# Fitting an antibody to a helix and a strand edge of a Lachnospiraceae lysozyme

This site poses a mixed chemical problem. A helical surface sets charged and amide side chains among hydrophobic ones, while a neighboring strand offers aromatic rings and backbone groups that can form hydrogen bonds. A binder has to cover the greasy parts without leaving buried polar groups unpaired.

The target is a Lachnospiraceae lysozyme, possibly just one domain of it: MIDVRRAVIKLDGFAEDDAEDIRRCLMTLYSVRVGEQPLDRDFGIDNSFLDRPVNIAKNLFALEVIEKTKKYEKRAEVDKVEYEFQKTGQMIPIIYLKKRGDEA

The starting binder is an antibody Fv: VH: EVQLVQSGAEVKKPGESLKISCKGSGYTFTDYDISWVRQMPGKGLEWMGFIYPKLTVINYAPSFQGQVTISADKSISTAYLQWSSLKASDTAMYYCAREINDDDKLGLDSWGQGTLVTVSS VL: DIQMTQSPSSLSASVGDRVTITCRASQSVKNYLAWYQQKPGKAPKLLIYAASSLQSGVPSRFSGSGSGTDFTLTISSLQPEDFATYYCQQLNGLPFTFGQGTKVEIK

In silico complex, binder last:
Amino acid sequence: MIDVRRAVIKLDGFAEDDAEDIRRCLMTLYSVRVGEQPLDRDFGIDNSFLDRPVNIAKNLFALEVIEKTKKYEKRAEVDKVEYEFQKTGQMIPIIYLKKRGDEA
Amino acid sequence: EVQLVQSGAEVKKPGESLKISCKGSGYTFTDYDISWVRQMPGKGLEWMGFIYPKLTVINYAPSFQGQVTISADKSISTAYLQWSSLKASDTAMYYCAREINDDDKLGLDSWGQGTLVTVSS
Amino acid sequence: DIQMTQSPSSLSASVGDRVTITCRASQSVKNYLAWYQQKPGKAPKLLIYAASSLQSGVPSRFSGSGSGTDFTLTISSLQPEDFATYYCQQLNGLPFTFGQGTKVEIK
Repeated sequence: MIDVRRAVIKLDGFAEDDAEDIRRCLMTLYSVRVGEQPLDRDFGIDNSFLDRPVNIAKNLFALEVIEKTKKYEKRAEVDKVEYEFQKTGQMIPIIYLKKRGDEA
Repeated sequence: EVQLVQSGAEVKKPGESLKISCKGSGYTFTDYDISWVRQMPGKGLEWMGFIYPKLTVINYAPSFQGQVTISADKSISTAYLQWSSLKASDTAMYYCAREINDDDKLGLDSWGQGTLVTVSS
Repeated sequence: DIQMTQSPSSLSASVGDRVTITCRASQSVKNYLAWYQQKPGKAPKLLIYAASSLQSGVPSRFSGSGSGTDFTLTISSLQPEDFATYYCQQLNGLPFTFGQGTKVEIK
């Protein structure tokens, strides 16, 4: 079972002031459910996949995170997603982000 | 038509590094998970972890976390299993296997031939 | 971790026998259970997925049943090519653990 609300954000290659600001923005983005932000109902993470088999849900969560990060945090891009297994049987996602370089 | 071809057997000493490979063909490599499975001599199967190459989604079984690195190179349809410092207890057969990402079908439906890794002083 | 316990660890049987192997999960894995066959020196081969669905190309004498915690692999009439080690694997929760295996030997 994926514990979306306890996701860990790892930033690489950012200036310290940017990293602090980006982390704050991403923590908000990943903690809000889609539909909860009145002014932008697409903001946040769609967790509807949580009822699906974990083998599928892990990839759907990664896709959602990648797409929402691309839309809402233009300075960062997701590099990889890992999961850390908890004694409770829950998995905590670890989201690795790097500076967006697709504008090079 | 689906094939997973693994790199050849390895004989190594403790402390050496090693990277073994698993090349997929006959399907869209990035659409499916690749799992790694260890089988120690005379023992059963142990699930080590997976990678989903399309999005670089990775997970390790707790006993393998920090012990190995799983990676892939999408441009050549190849997954990797890697040790920075081998131990004698790493002596085993290592399989890669493809997993279906389908609600109705979960399982390792195609397997590589295995890579025997022998670590001895 | 979800522990998978197979019974028996080994058995001896004759060609034509009905063989039953069980797999028990430490917590519910729903129907996310696969069975594999492994012959000496070979890679495992998928037999059954989703607890009871027969993989393509697998003979119909193989069948799977069960849900939740208790699962059974049955070979209705054992053939010479069925002497192998059989493994269950749960795919409900990471890590996707295997059972310890059941060796089926010729009597």

H: and L: mark the antibody's heavy and light chains, and residues without a prefix belong to the target. Numbering runs sequentially along each chain rather than following an antibody scheme. All structures and outcomes here come from computation, and none has been checked by experiment. Each mutant is built on the best design so far and compared with it.

## H:Y52->T

H:Y52, in CDR-H2, rests against N59 of the target's helix. What happens when threonine replaces it?

Prediction: The mutation is computed to be unfavorable, and the model cannot place the mutant reliably. Threonine is probably too short to cover N59 as the ring does.

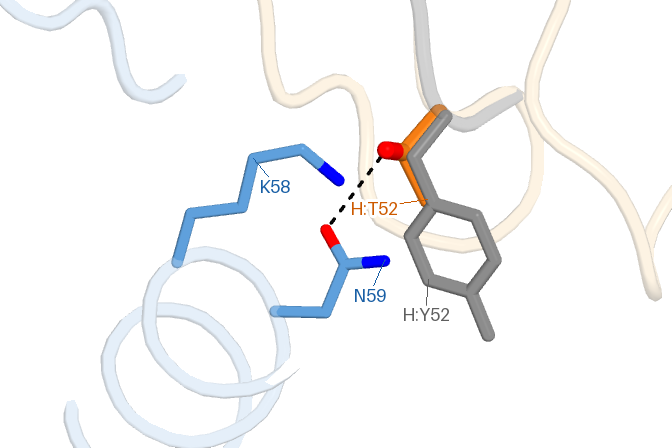
H:Y52->T near target K58 and N59, with the old side chain gray, the new one orange and target residues blue. Throughout, dashed lines are the polar contacts of just the one model drawn; the discussion ignores those that don't recur across predictions.

## H:D33->K / H:T56->V

H:D33, in CDR-H1, forms a salt bridge with K58 and a hydrogen bond to N59. H:T56 leans on K80 and pairs its backbone with V81. How do lysine and valine fare here?

Prediction: Together they are predicted to be very harmful, leaving the binding arrangement uncertain. Putting a positive charge opposite K58 is the likely problem, although the valine's share cannot be separated.

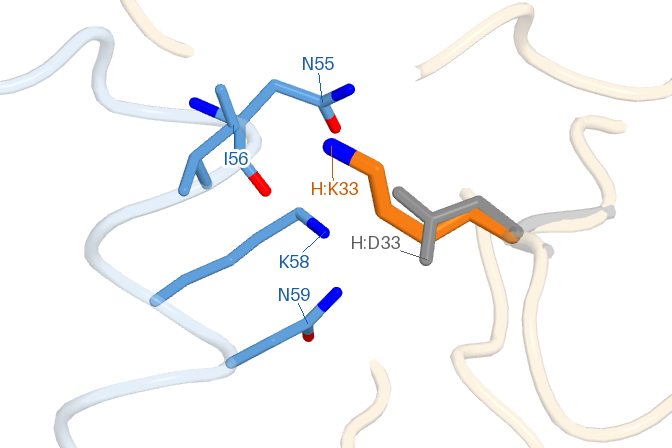
H:D33->K, overlaid on the earlier design's pose, with target N55, I56, K58 and N59.

## H:E99->R

H:E99, in CDR-H3, lies against N55 and hydrogen-bonds to it. What does arginine do in its place?

Prediction: The result is computed to be strongly unfavorable, with no dependable model of the complex. Arginine cannot accept a hydrogen bond as glutamate does, and its positive charge may sit badly near K58.

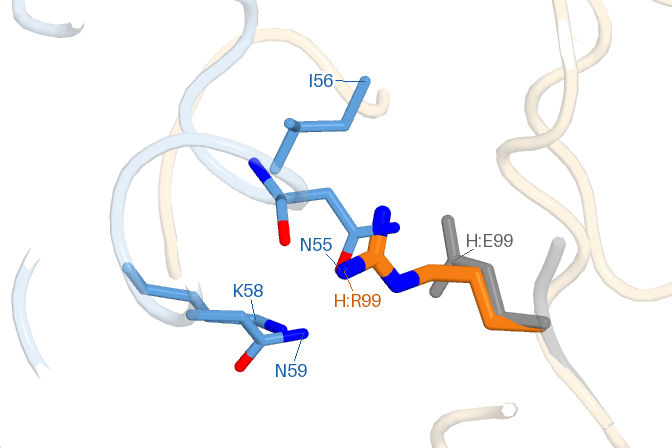
H:E99->R, overlaid on the earlier design's pose, with target N55, I56, K58 and N59.

## H:L106->I / L:L94->K

H:L106, in CDR-H3, touches P53, while L:L94, in CDR-L3, covers F85 and M91. What follows from changing both leucines?

Prediction: This mutant is predicted to be very harmful, and its position on the target is unresolved. A lysine charge in a hydrophobic patch is a plausible cause, but isoleucine's different branching could also contribute.

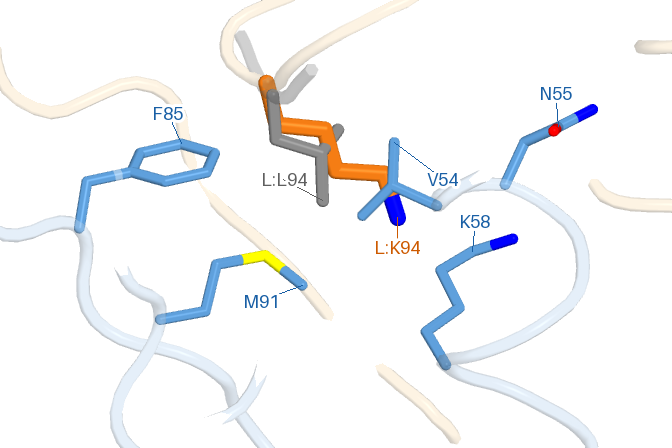
L:L94->K with target V54, N55, K58, F85 and M91.

## L:N92->L

L:N92, in CDR-L3, only grazes V54. What is the effect of exchanging its amide for leucine?

Prediction: The exchange is predicted to be helpful, and this mutant becomes the best design so far. Leucine also only grazes V54, so the contacts do not explain the gain.

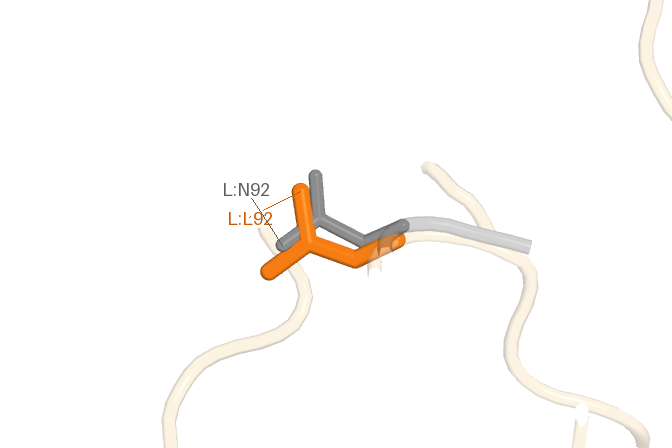
L:N92->L, with no target residue near enough to be drawn.

## H:G107->S

H:G107, in CDR-H3, makes no lasting contact with the target. Does a serine here matter?

Prediction: Serine is computed to be favorable and is carried forward. It makes no lasting contact either, so the effect may be indirect, perhaps through a less flexible loop.

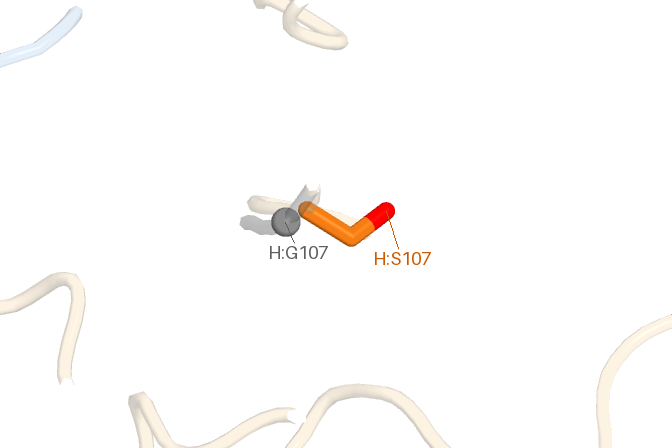
H:G107->S, with no target residue within drawing range.

## H:E99->Q

In the best design so far, H:E99 meets N55 only lightly. How does glutamine, similar in shape but neutral, compare?

Prediction: The mutation is predicted to be very harmful, and the model settles on no trustworthy complex. Both glutamine and arginine remove the negative charge, which suggests that the carboxylate matters more than its light contact implies.

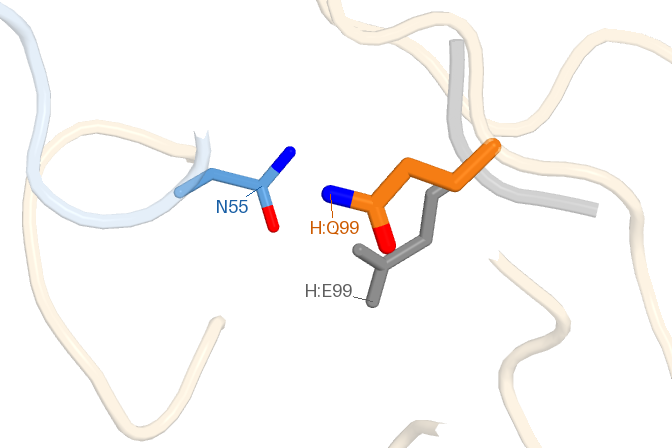
H:E99->Q beside target N55.

## H:V57->H / H:D103->S

H:V57, in CDR-H2, sits against Y83. H:D103, in CDR-H3, forms a salt bridge with R52 and touches P53. What do histidine and serine bring?

Prediction: The pair is computed to be strongly unfavorable, and the docking is left in doubt. Serine cannot keep the salt bridge, and histidine may crowd the space beside Y83. Either or both could be responsible.

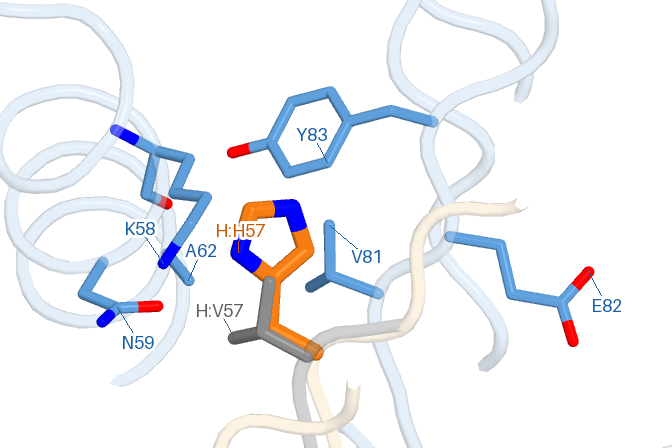
H:V57->H, overlaid on the earlier design's pose, with target K58, N59, A62, V81, E82 and Y83.

## H:T56->S / L:Y32->W

H:T56 contacts K80 and shares a backbone hydrogen bond with V81, while L:Y32, in CDR-L1, brushes P53. What if the first shrinks and the second grows?

Prediction: Though both mutations are conservative, the combination is predicted to be very harmful and yields no reliable placement. Losing threonine's methyl group might loosen the loop, or tryptophan might be too bulky. Neither is tried alone.

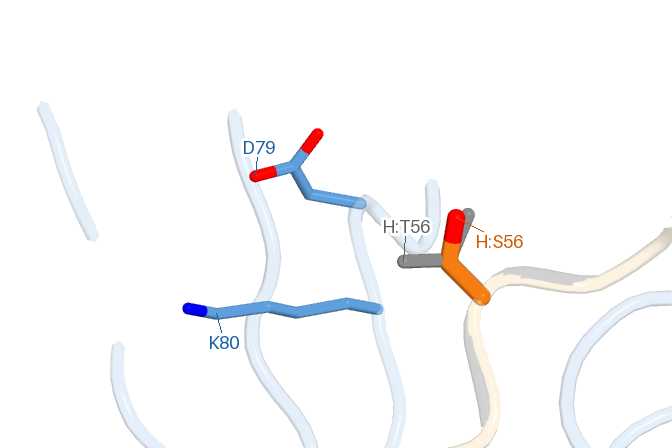
H:T56->S near target D79 and K80.

## H:T30->A / L:G93->D

H:T30, in CDR-H1, has no persistent target contact, and L:G93, in CDR-L3, skims V54. How does the design respond to alanine and aspartate?

Prediction: The mutations are computed to be favorable together, and both are kept. H:A30 still has no persistent contact, while L:D93 lightly touches M1 and V54. Elsewhere, H:Q65 gains a hydrogen bond to the backbone of F85. A small shift in fit may be involved, but neither mutation can be credited alone.

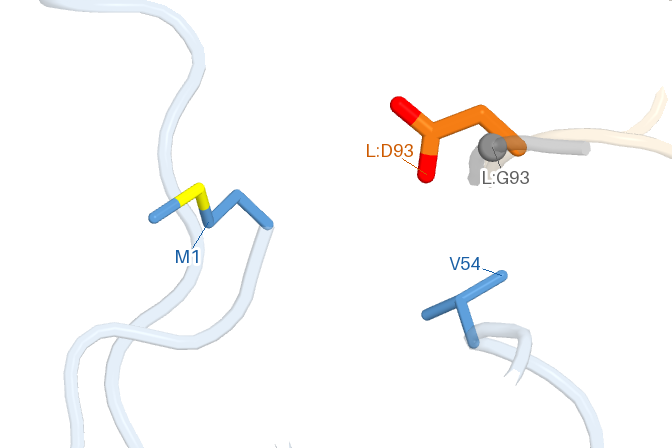
L:G93->D with target M1 and V54.

## L:F96->S

L:F96, in CDR-L3, presses against V54 and N55. What comes of replacing its ring with a small hydroxyl side chain?

Prediction: This is predicted to be helpful, giving a new best design so far. L:S96 has no steady contact itself, but the backbone of L:L91 now hydrogen-bonds to N55, H:N59 reaches F85, and H:L106 trades N55 for I56. The bond from H:Q65 to F85 disappears. Removing the ring may let CDR-L3 settle closer to the helix.

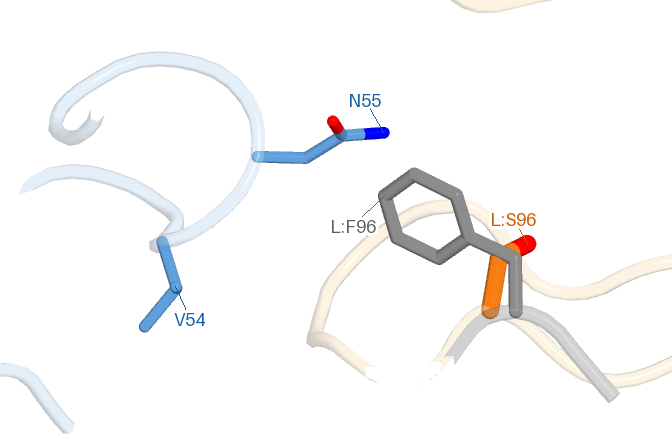
L:F96->S with target V54 and N55.

## H:L106->Y

H:L106 now lies against I56. How does the larger tyrosine perform?

Prediction: Tyrosine is computed to be unfavorable, so leucine stays. The ring touches both N55 and I56, but the salt bridge between H:D103 and R52 is lost, as is the backbone bond between L:L92 and V54. The new side chain appears to gain local contact by disturbing polar pairings nearby.

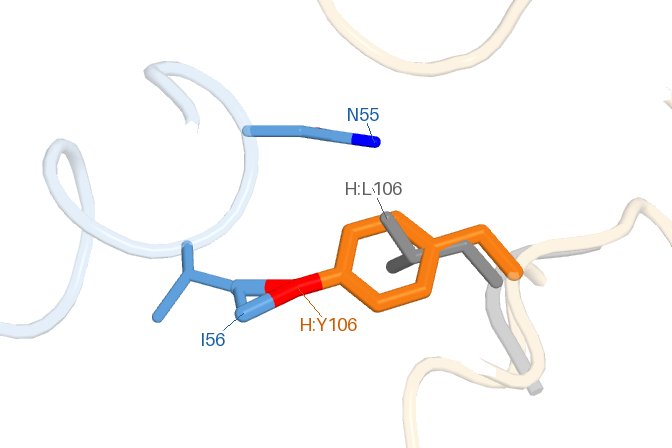
H:L106->Y with target N55 and I56.

## H:I58->Y

H:I58, in CDR-H2, pairs its backbone with V81 and Y83 of the target's strand. What changes with a tyrosine side chain?

Prediction: The mutation is predicted to be harmless but no real advance, and it is not kept. Tyrosine preserves the backbone pairing, lies along K80, V81 and E82, and hydrogen-bonds to E82. H:V57 and H:L106 also gain contacts, but H:N59 leaves F85 and L:L92 loses its backbone bond to N55. Gains and losses seem to cancel.

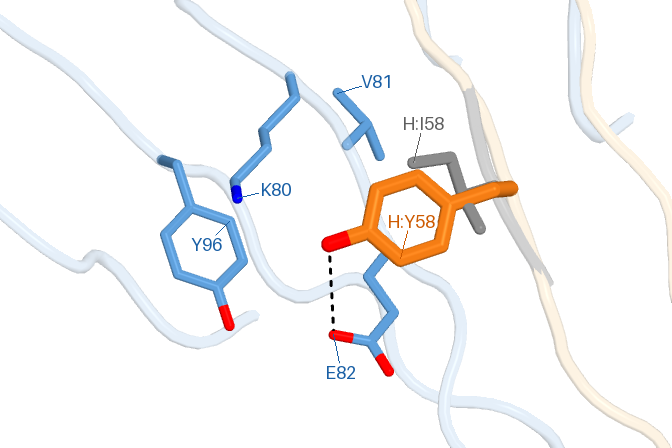
H:I58->Y with target K80, V81, E82 and Y96.

## L:L94->V

In the best design so far, L:L94 contacts V54, K58 and M91. How does the shorter valine do?

Prediction: Shortening this side chain is predicted to be harmful. Valine keeps V54 and M91 and touches F85 instead of K58. The heavy chain gains some packing, but H:N59 loses both F85 and its hydrogen bond to the Y83 backbone, and L:L91 loses its bond to N55. Leucine's reach may help align both chains on the target.

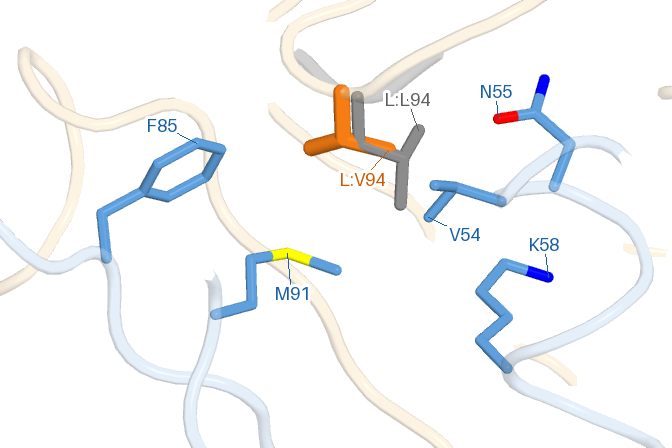
L:L94->V with target V54, N55, K58, F85 and M91.

## L:L91->P / L:L94->V

The backbone of L:L91 hydrogen-bonds to N55, and L:L94 again starts against V54, K58 and M91. What happens when proline accompanies the valine?

Prediction: This combination is computed to be unfavorable and is set aside. L:P91 keeps the bond to N55, and L:V94 touches V54, N55, F85 and M91. H:N59 again loses its hold on F85 and the Y83 backbone. Since valine alone does the same, it is the likelier cause.

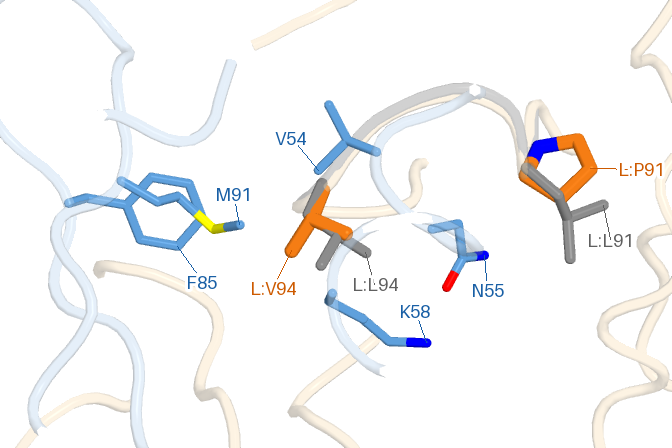
L:L94->V and L:L91->P with target V54, N55, K58, F85 and M91.

## The resulting design

The best design overall carries H:T30->A / H:G107->S / L:N92->L / L:G93->D / L:F96->S. It is computed to be far more favorable than the start, and its interface is modelled with confidence.

Its sequences are: VH: EVQLVQSGAEVKKPGESLKISCKGSGYTFADYDISWVRQMPGKGLEWMGFIYPKLTVINYAPSFQGQVTISADKSISTAYLQWSSLKASDTAMYYCAREINDDDKLSLDSWGQGTLVTVSS VL: DIQMTQSPSSLSASVGDRVTITCRASQSVKNYLAWYQQKPGKAPKLLIYAASSLQSGVPSRFSGSGSGTDFTLTISSLQPEDFATYYCQQLLDLPSTFGQGTKVEIK

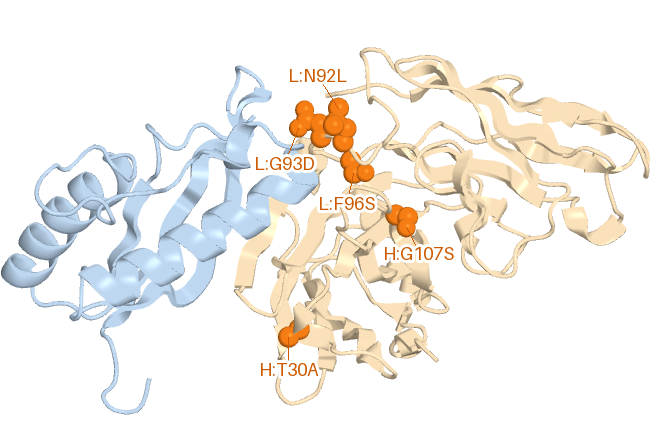
The final complex, with the target pale blue, the binder pale orange and side chains that differ from the start as orange spheres.

## What this target wants from a binder

Along the helix, the predictions favor acidic partners: H:D33 for K58 and N59, H:E99 for N55, and H:D103 for R52. The evidence is clearest for H:E99, since the other two change only in paired mutations. They also favor the ring of H:Y52 over N59, and the modelled complexes keep H:L55 against A62, L63 and I66.

At the strand, the modelled interface rests on backbone pairing of H:T56 and H:I58 with V81 and Y83, supported by H:N59. Position H:58 tolerates either isoleucine or tyrosine.

Around the start of the helix, the predictions favor leucine at H:106, L:92 and L:94, with a small serine at L:96. In that arrangement, the backbones of L:L91 and L:L92 hydrogen-bond to the N55 region. Serine is also preferred over glycine at H:107, away from direct contact.

The predictions argue against removing the charge at H:99, enlarging H:106 to tyrosine or shortening L:94, and more tentatively against lysine at H:33 or L:94. Added side-chain contact brings no predicted benefit here when it costs neighboring hydrogen bonds or a salt bridge.